Student: The target is a VapC45 PIN like domain-containing protein from the Bacteroidota/Chlorobiota group: MEIFLDENLSEYVADAFNSLNKGYFRDVQVFSTKVKFGKGAPDEEIIPEIGQISGILVTQDVNIHRMKLQYNLCSKFNLGIFFLALPKDQNKHWEIVKLLVNNWKEIIHRSEKEKKPFAFRIRVRGKMEKL

The starting design is a 77-residue minibinder: SEEEEIQRELRELREELEHEGAEVLAAAFAAVIERDARLGRGGDEFSEENFDYVLRKLAAQNRVADARLAEFAREHQ

A model of the two together, with the target as the first chain:
């Protein structure tokens, strides 16, 4: 299982989750899209490549236009996508990381159980919402 | 300009704090893995106690980061 973190997340966060996965979530590999595809690569180039390997994209809910594009590309190229929905806050990077930690087991569980394509929204509270 | 230099220093501080936090995260994961391996635990099960430990470490680092950012803001008023 291959999980790709959007470029807004530090590549060091991907490395940390890979170290966790070796202990607890075997056969799960985490990639930084910034490292794998280069900084600033457009979603129209990244998402088809992820789809070819039946991968999963974890990204932020930052604006409706980008979300709609990513959702449509997810459906077209047969991948799984998780949208992290966060309120505005200081140290936004850390709020994203905290949300990932809290939901990591469920992200993996849904990725194993759901038939691609799928899309979920992850909020600070409540269960993941299937889109 | 002086404002441009302050903004550059702020960006550098934020990047430093992000990297330090990723190190804290990695260290917290390593500590949990090592402890559970020593106790004969591991594999696919990640307990609520492990989540609480990791989240406490991240919350502590977030408070350190907030304090450093606040100090930077006071020094450049």
């Amino acid at each position: 299982m291959e999980i790709f973190l959007d470029e807004n997340l530090s590549e060091y966060v991907a490395d940390a989750f890979n170290s966790l996965n070796k202990g607890y979530f075997r056969d799960v590999q985490v990639f930084s899209t910034k490292v794998k595809f280069g900084k600033g690569a457009p979603d129209e180039e990244i998402i088809p490549e992820i789809g070819q390997i039946s991968g999963i994209l974890v990204t932020q809910d930052v604006n409706i236009h980008r979300m709609k594009l990513q959702y449509n590309l997810c459906s077209k190229f047969n991948l799984g996508i998780f949208f992290l929905a966060l309120p505005k806050d200081q140290n936004k990077h850390w709020e994203i990381v905290k949300l990932l930690v809290n939901n990591w087991k469920e992200i993996i569980h849904r990725s194993e159980k759901e038939k691609k394509p799928f899309a979920f929204r992850i909020r600070v509270r409540g269960k993941m919402e299937k889109l | 300009s002086e404002e441009e230099e302050i903004q550059r220093e702020l960006r550098e501080l934020r990047e430093e704090l992000e990297h330090e936090g990723a190190e804290v995260l990695a260290a917290a994961f390593a500590a949990v893995i090592e402890r559970d391996a020593r106790l004969g635990r591991g594999g696919d099960e990640f307990s609520e106690e492990n989540f609480d430990y990791v989240l406490r470490k991240l919350a502590a680092q977030n408070r350190v980061a907030d304090a450093r950012l606040a100090e930077f803001a006071r020094e450049h008023q």

Where do they meet?

Tutor: At a largely helical site. Binder helix 1 lies along the target's Y12, A16, F17, L20 and Y24, the following loop reaches Y24 and F25, and helix 2 faces the target's W94, K98 and V101. The structures and the effects of edits are all computed, not measured. Each step edits the parent, the best design so far.

Student: Binder I33, in helix 1, rests against target G23 and Y24. How should I33F compare with the parent?

Tutor: Binding is likely impaired. The variant has no reliable predicted pose, but the rigid ring may be too bulky for this spot.

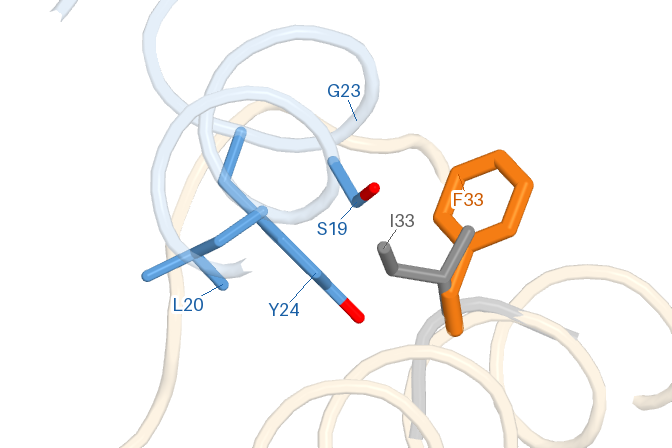
I33F near target G23 and Y24, with the old side chain gray, the new one orange and target residues blue. Dashes in these pictures mark polar contacts in a single prediction; the text follows the consensus of the predictions, so the two can differ.

Student: Binder F29, in helix 1, covers target A16, F17 and L20. Does F29V reduce affinity?

Tutor: Yes, predicted affinity decreases. Valine's placement is uncertain, though it is probably too small to cover this hydrophobic patch.

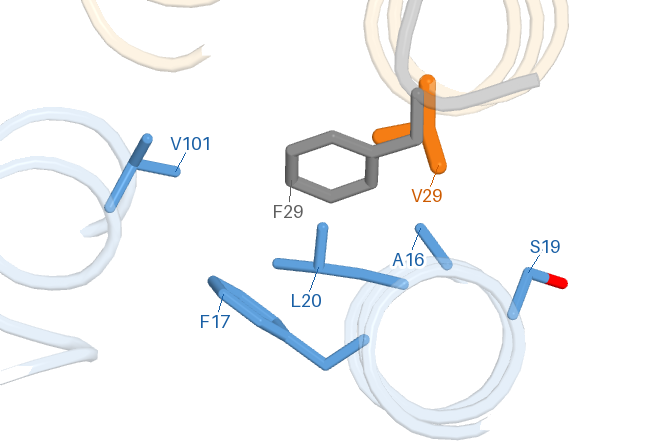
F29V with target A16, F17 and L20.

Student: Is F29Y, at the same patch, bad news for binding?

Tutor: Yes, the prediction is bad news, and the new contacts are unresolved. Tyrosine keeps the ring, but its hydroxyl may be costly to bury among nonpolar side chains.

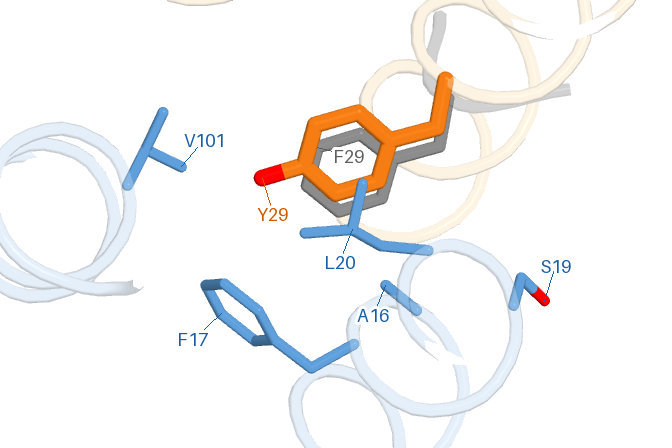
F29Y with target A16, F17 and L20.

Student: Binder D44, in the loop, just grazes target Y24. Does D44I tend to improve or spoil binding?

Tutor: It is predicted to do neither, so the parent stays. Isoleucine makes no lasting contact with the target.

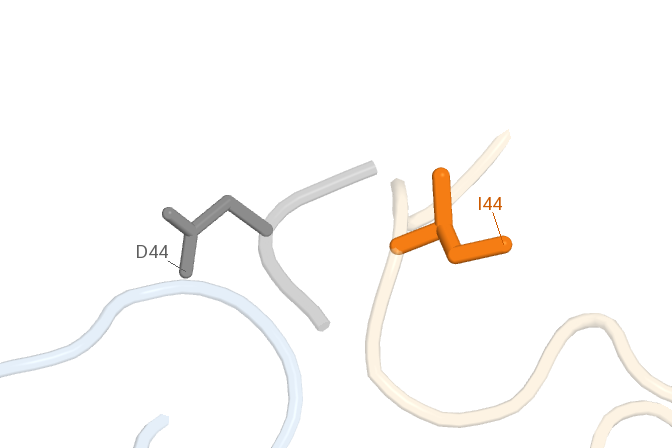
D44I, with the old binder laid onto the new pose and no target residue near enough to draw.

Student: Binder N50, in helix 2, also brushes target Y24. Any benefit from N50Y?

Tutor: No predicted benefit, no harm. The larger tyrosine finds no steady partner on the target, and the edit is left behind.

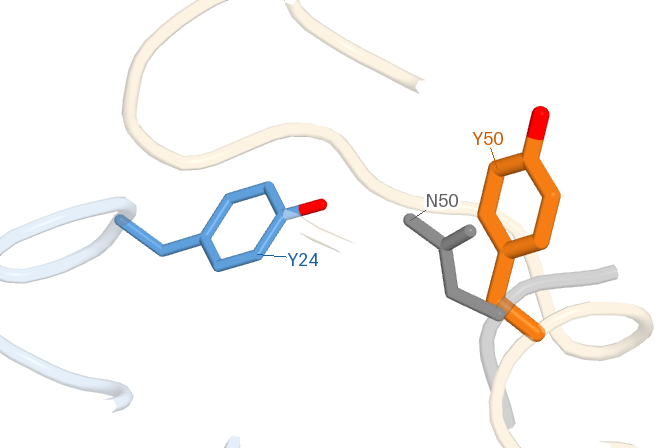
N50Y with target Y24.

Student: Binder V54, in helix 2, sits against target V101. What is expected of V54E?

Tutor: Binding is likely much weaker than the parent's. No dependable pose emerges. Pressing a charged carboxylate against valine would probably cost it its water without supplying a polar partner.

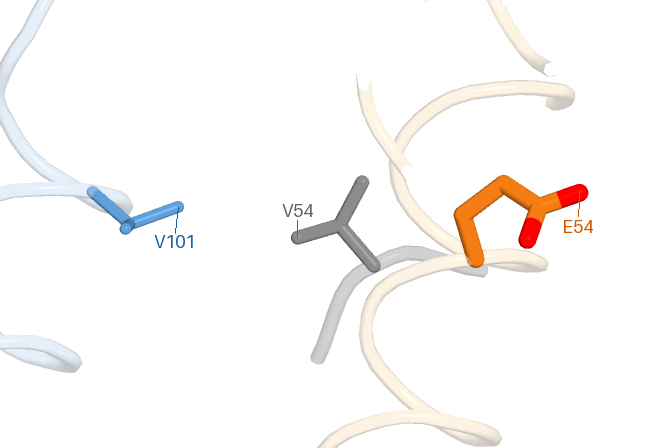
V54E with target V101.

Student: Binder D36, in helix 1, leans on target Y24 and hydrogen-bonds to it. Does D36F lower affinity?

Tutor: Yes, modelled affinity falls. Where the ring settles is unclear, but its inability to replace aspartate's hydrogen bond may explain the loss.

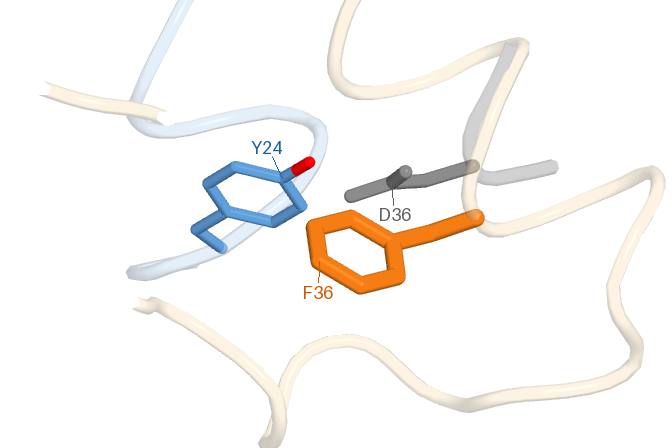
D36F with target Y24.

Student: Binder E45, in the loop, has only a glancing contact with target Y24. Is E45Y bad news?

Tutor: Yes, binding is expected to suffer, and the binder cannot be placed with confidence. Target K105 is nearby, so removing the negative charge may sacrifice an attraction.

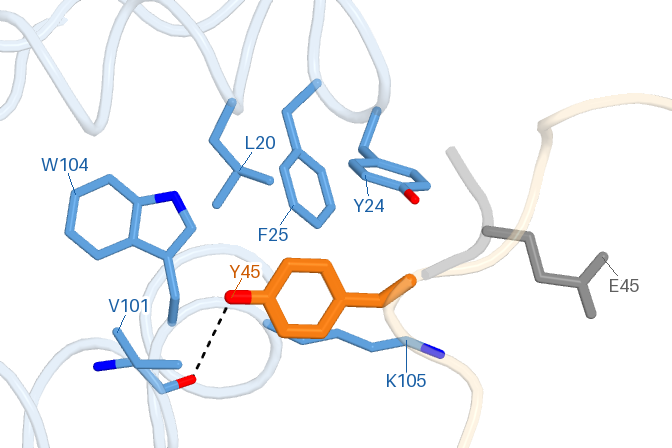
E45Y with target Y24, F25, W104 and K105.

Student: Back to binder F29, over target A16, F17 and L20. Does F29I improve or spoil binding?

Tutor: It tends to spoil it in the predictions, which leave the pose uncertain. With valine and tyrosine also worse, I infer that this patch prefers a broad, wholly nonpolar ring.

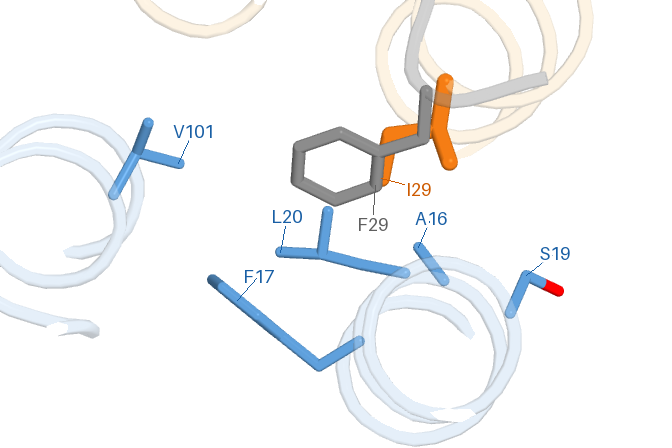
F29I with target A16, F17 and L20.

Student: Binder L58, in helix 2, lies against target W94. Any benefit from L58R?

Tutor: None. It's a large predicted liability. There is no trustworthy pose to explain it, though arginine's broad guanidinium group may fit poorly where leucine sits.

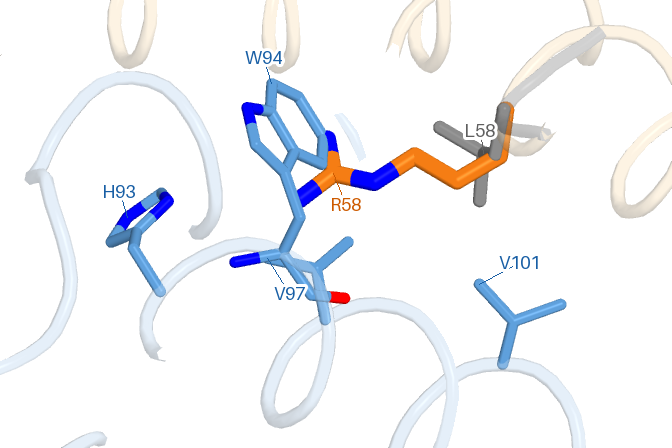
L58R laid onto the earlier design's pose, with target H93, W94, V97 and V101.

Student: Binder A65, in helix 2, has no stable contact with the target. How should A65I fare?

Tutor: Predicted binding is comparable to the parent's. Isoleucine reaches target W94, but that contact apparently adds little, and the edit is not kept.

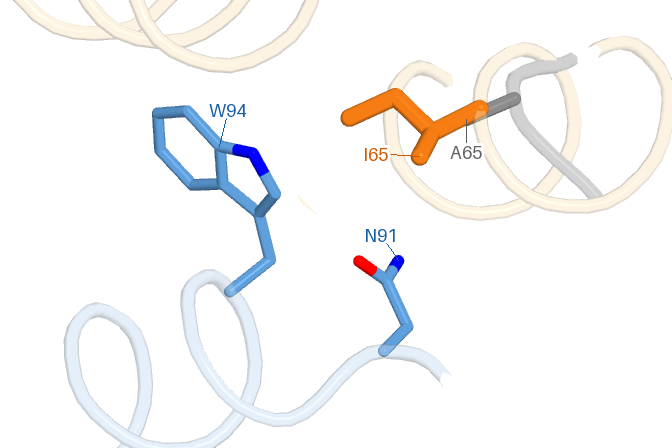
A65I with target N91 and W94.

Student: Binder A26, in helix 1, meets target A16. Does A26V reduce affinity?

Tutor: No, computed affinity seems steady. Valine still meets target A16, while binder L55 loses contact with target V101. The extra bulk seems tolerated without helping, so the starting design remains the parent.

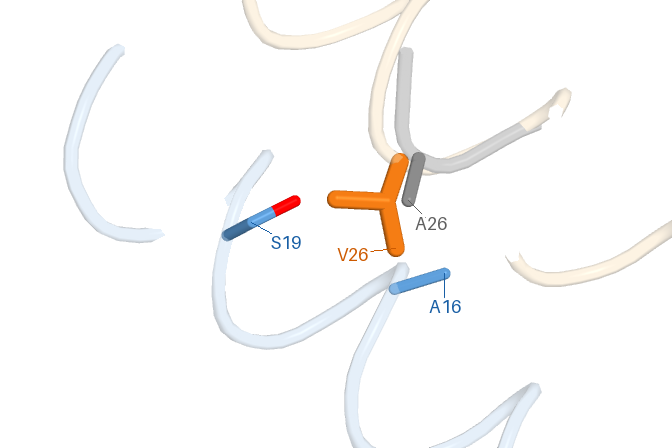
A26V with target A16 and S19.

Student: Binder N62, in helix 2, scarcely reaches target W94 and E95. Is N62Q bad news?

Tutor: No, it's good news for predicted binding, and this becomes the parent. Glutamine lies against target W94 and hydrogen-bonds to E95 and K98, while binder L58 gains contact with target K98. The extra methylene probably brings the amide within reach of those partners.

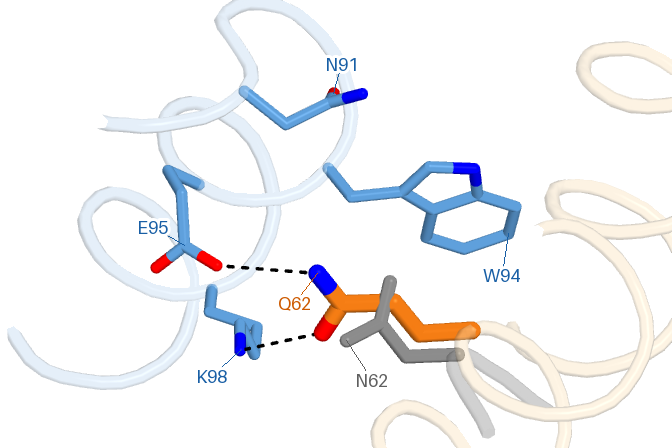
N62Q with target W94, E95 and K98.

Student: In this parent, binder L25 in helix 1 touches target A16 and F17. Does L25V help or spoil binding?

Tutor: It is expected to spoil it. Valine keeps target A16 but loses F17, suggesting that leucine's length matters. Valine is also generally less comfortable in a helix.

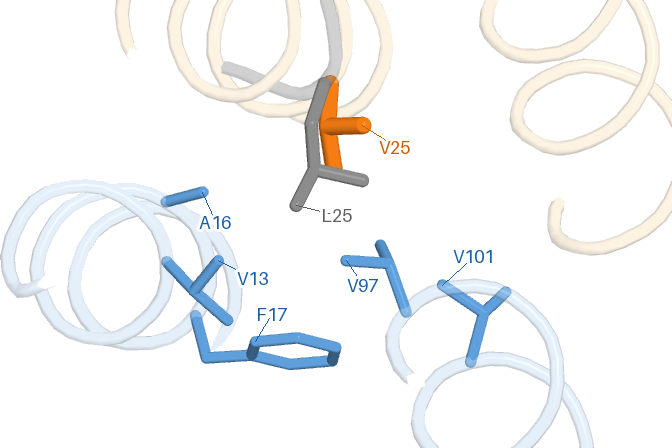
L25V with target A16, F17 and V97.

Student: Binder F51, in helix 2, contacts target V101 and K105. Any benefit from F51V?

Tutor: Yes, a large predicted benefit, so the parent now carries F51V/N62Q. Valine sits against target N102. Elsewhere, binder I33 gains contact with target G23, and binder N50 hydrogen-bonds to target Y24. Removing the bulky ring may let both helices settle better.

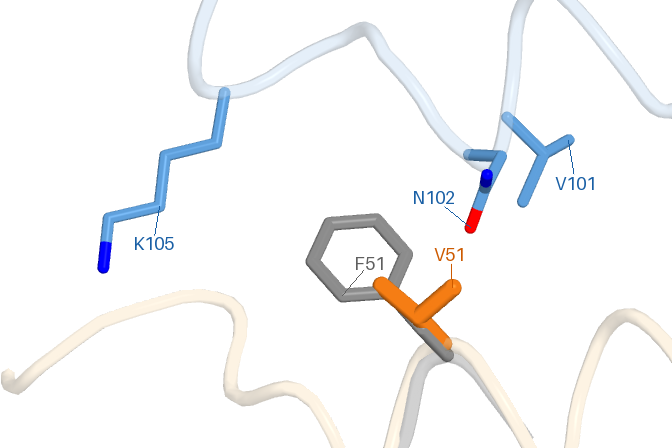
F51V with target V101, N102 and K105.

Student: Binder L58 now rests on target V97 and K98. What is the expectation for L58K?

Tutor: Binding is predicted to be comparable, so leucine stays. Lysine and binder A59 both contact target W94. However, binder L25 loses target F17, binder Q61 loses target W94, and binder Q62 loses its hydrogen bond to target K98. Gains and losses may cancel. Positive charge alone therefore doesn't explain the arginine result; side-chain shape or the different parent could matter.

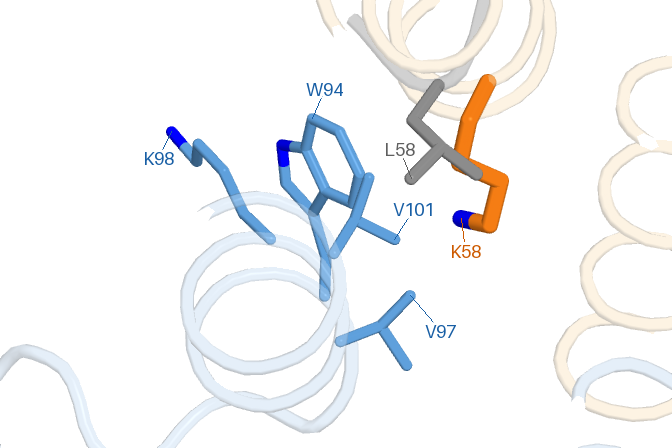
L58K with target W94, V97 and K98.

Student: In the current parent, the binder's loop residue D44 has no persistent target contact. Does D44I reduce affinity here?

Tutor: No, predicted affinity increases, and the parent becomes D44I/F51V/N62Q. Isoleucine only skims target Y24, so the contacts don't explain the gain. The same edit is neutral in the starting design, which suggests its effect depends on the other edits.

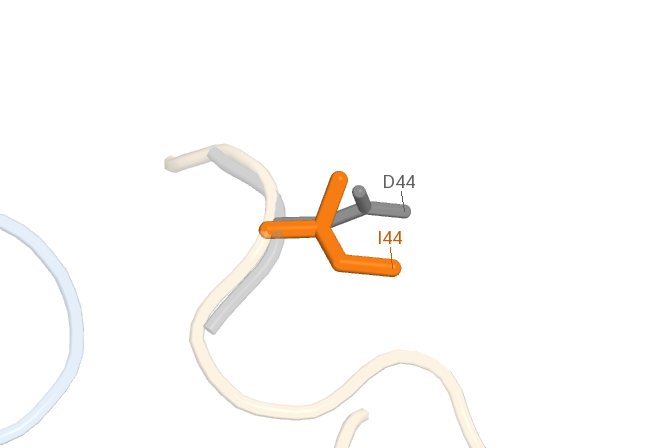
D44I, with no target residue close enough to draw.

Student: Binder Q62 lies on target W94 and hydrogen-bonds to E95 and K98. Is Q62E bad news?

Tutor: Neither good nor bad, by the prediction, so glutamine stays. Glutamate keeps target W94 and forms a salt bridge with K98, but sits close to the negatively charged E95. Attraction and repulsion plausibly offset each other.

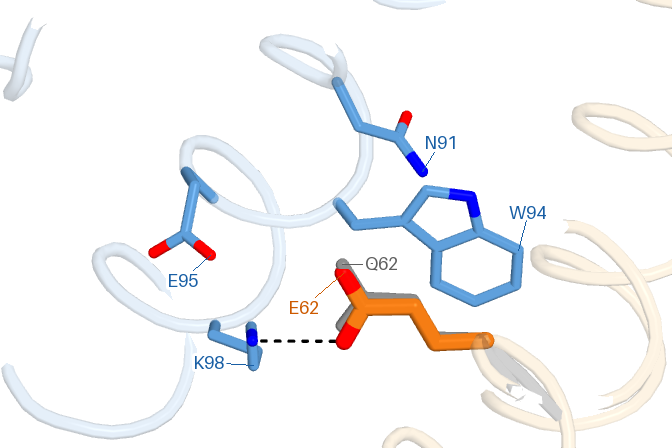
Q62E with target W94, E95 and K98.

Student: Binder D36 still hydrogen-bonds to target Y24. Does D36P tend to improve or spoil binding?

Tutor: It tends to spoil modelled binding. Proline holds no steady target contact, although binder I33 gains one with target L20. As with phenylalanine, the missing hydrogen bond is a likely cause, and proline may also disturb helix 1.

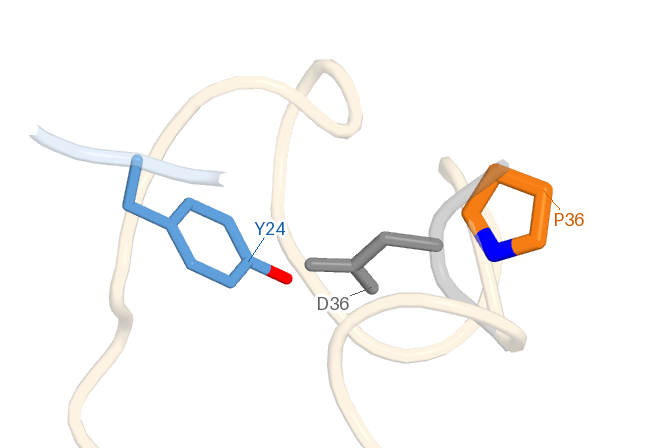
D36P with target Y24.

Student: Which design comes out best overall?

Tutor: D44I/F51V/N62Q, which has a confidently modelled interface and is predicted to bind far better than the start: SEEEEIQRELRELREELEHEGAEVLAAAFAAVIERDARLGRGGIEFSEENVDYVLRKLAAQQRVADARLAEFAREHQ

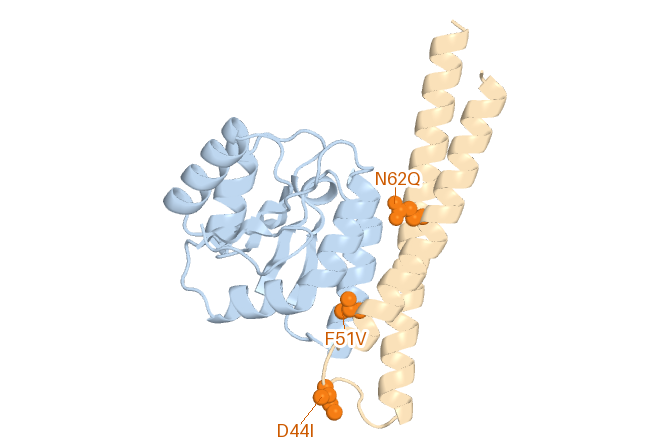
The whole final complex, with the target pale blue, the binder pale orange and the side chains of D44I/F51V/N62Q as orange spheres.

Student: So what does this target want from a binder?

Tutor: The predictions favor a well-fitted hydrophobic core with polar contacts around it. On binder helix 1, that means leucine at 25 and phenylalanine at 29 over target A16 and F17, isoleucine at 33 against target G23 and Y24, and aspartate at 36 to hydrogen-bond to that tyrosine.

In the binder's loop, they favor glutamate at 45, which forms a salt bridge with target K105 in the final design, and isoleucine at 44 once F51V/N62Q is present. Binder F46 covers target L20, Y24 and F25, though no step tests it.

On binder helix 2, they favor compact valines at 51 and 54, facing target N102 and V101. Position 58 takes leucine, with lysine comparable in the parent where it is tried. Position 62 does best with a polar side chain long enough to reach target K98, either glutamine or glutamate.

The predictions argue against shrinking binder L25 or F29, adding a hydroxyl at 29, placing aromatic rings at 33, 36, 45 or 51, or putting proline at 36. The heaviest predicted penalties come from glutamate at 54 and arginine at 58.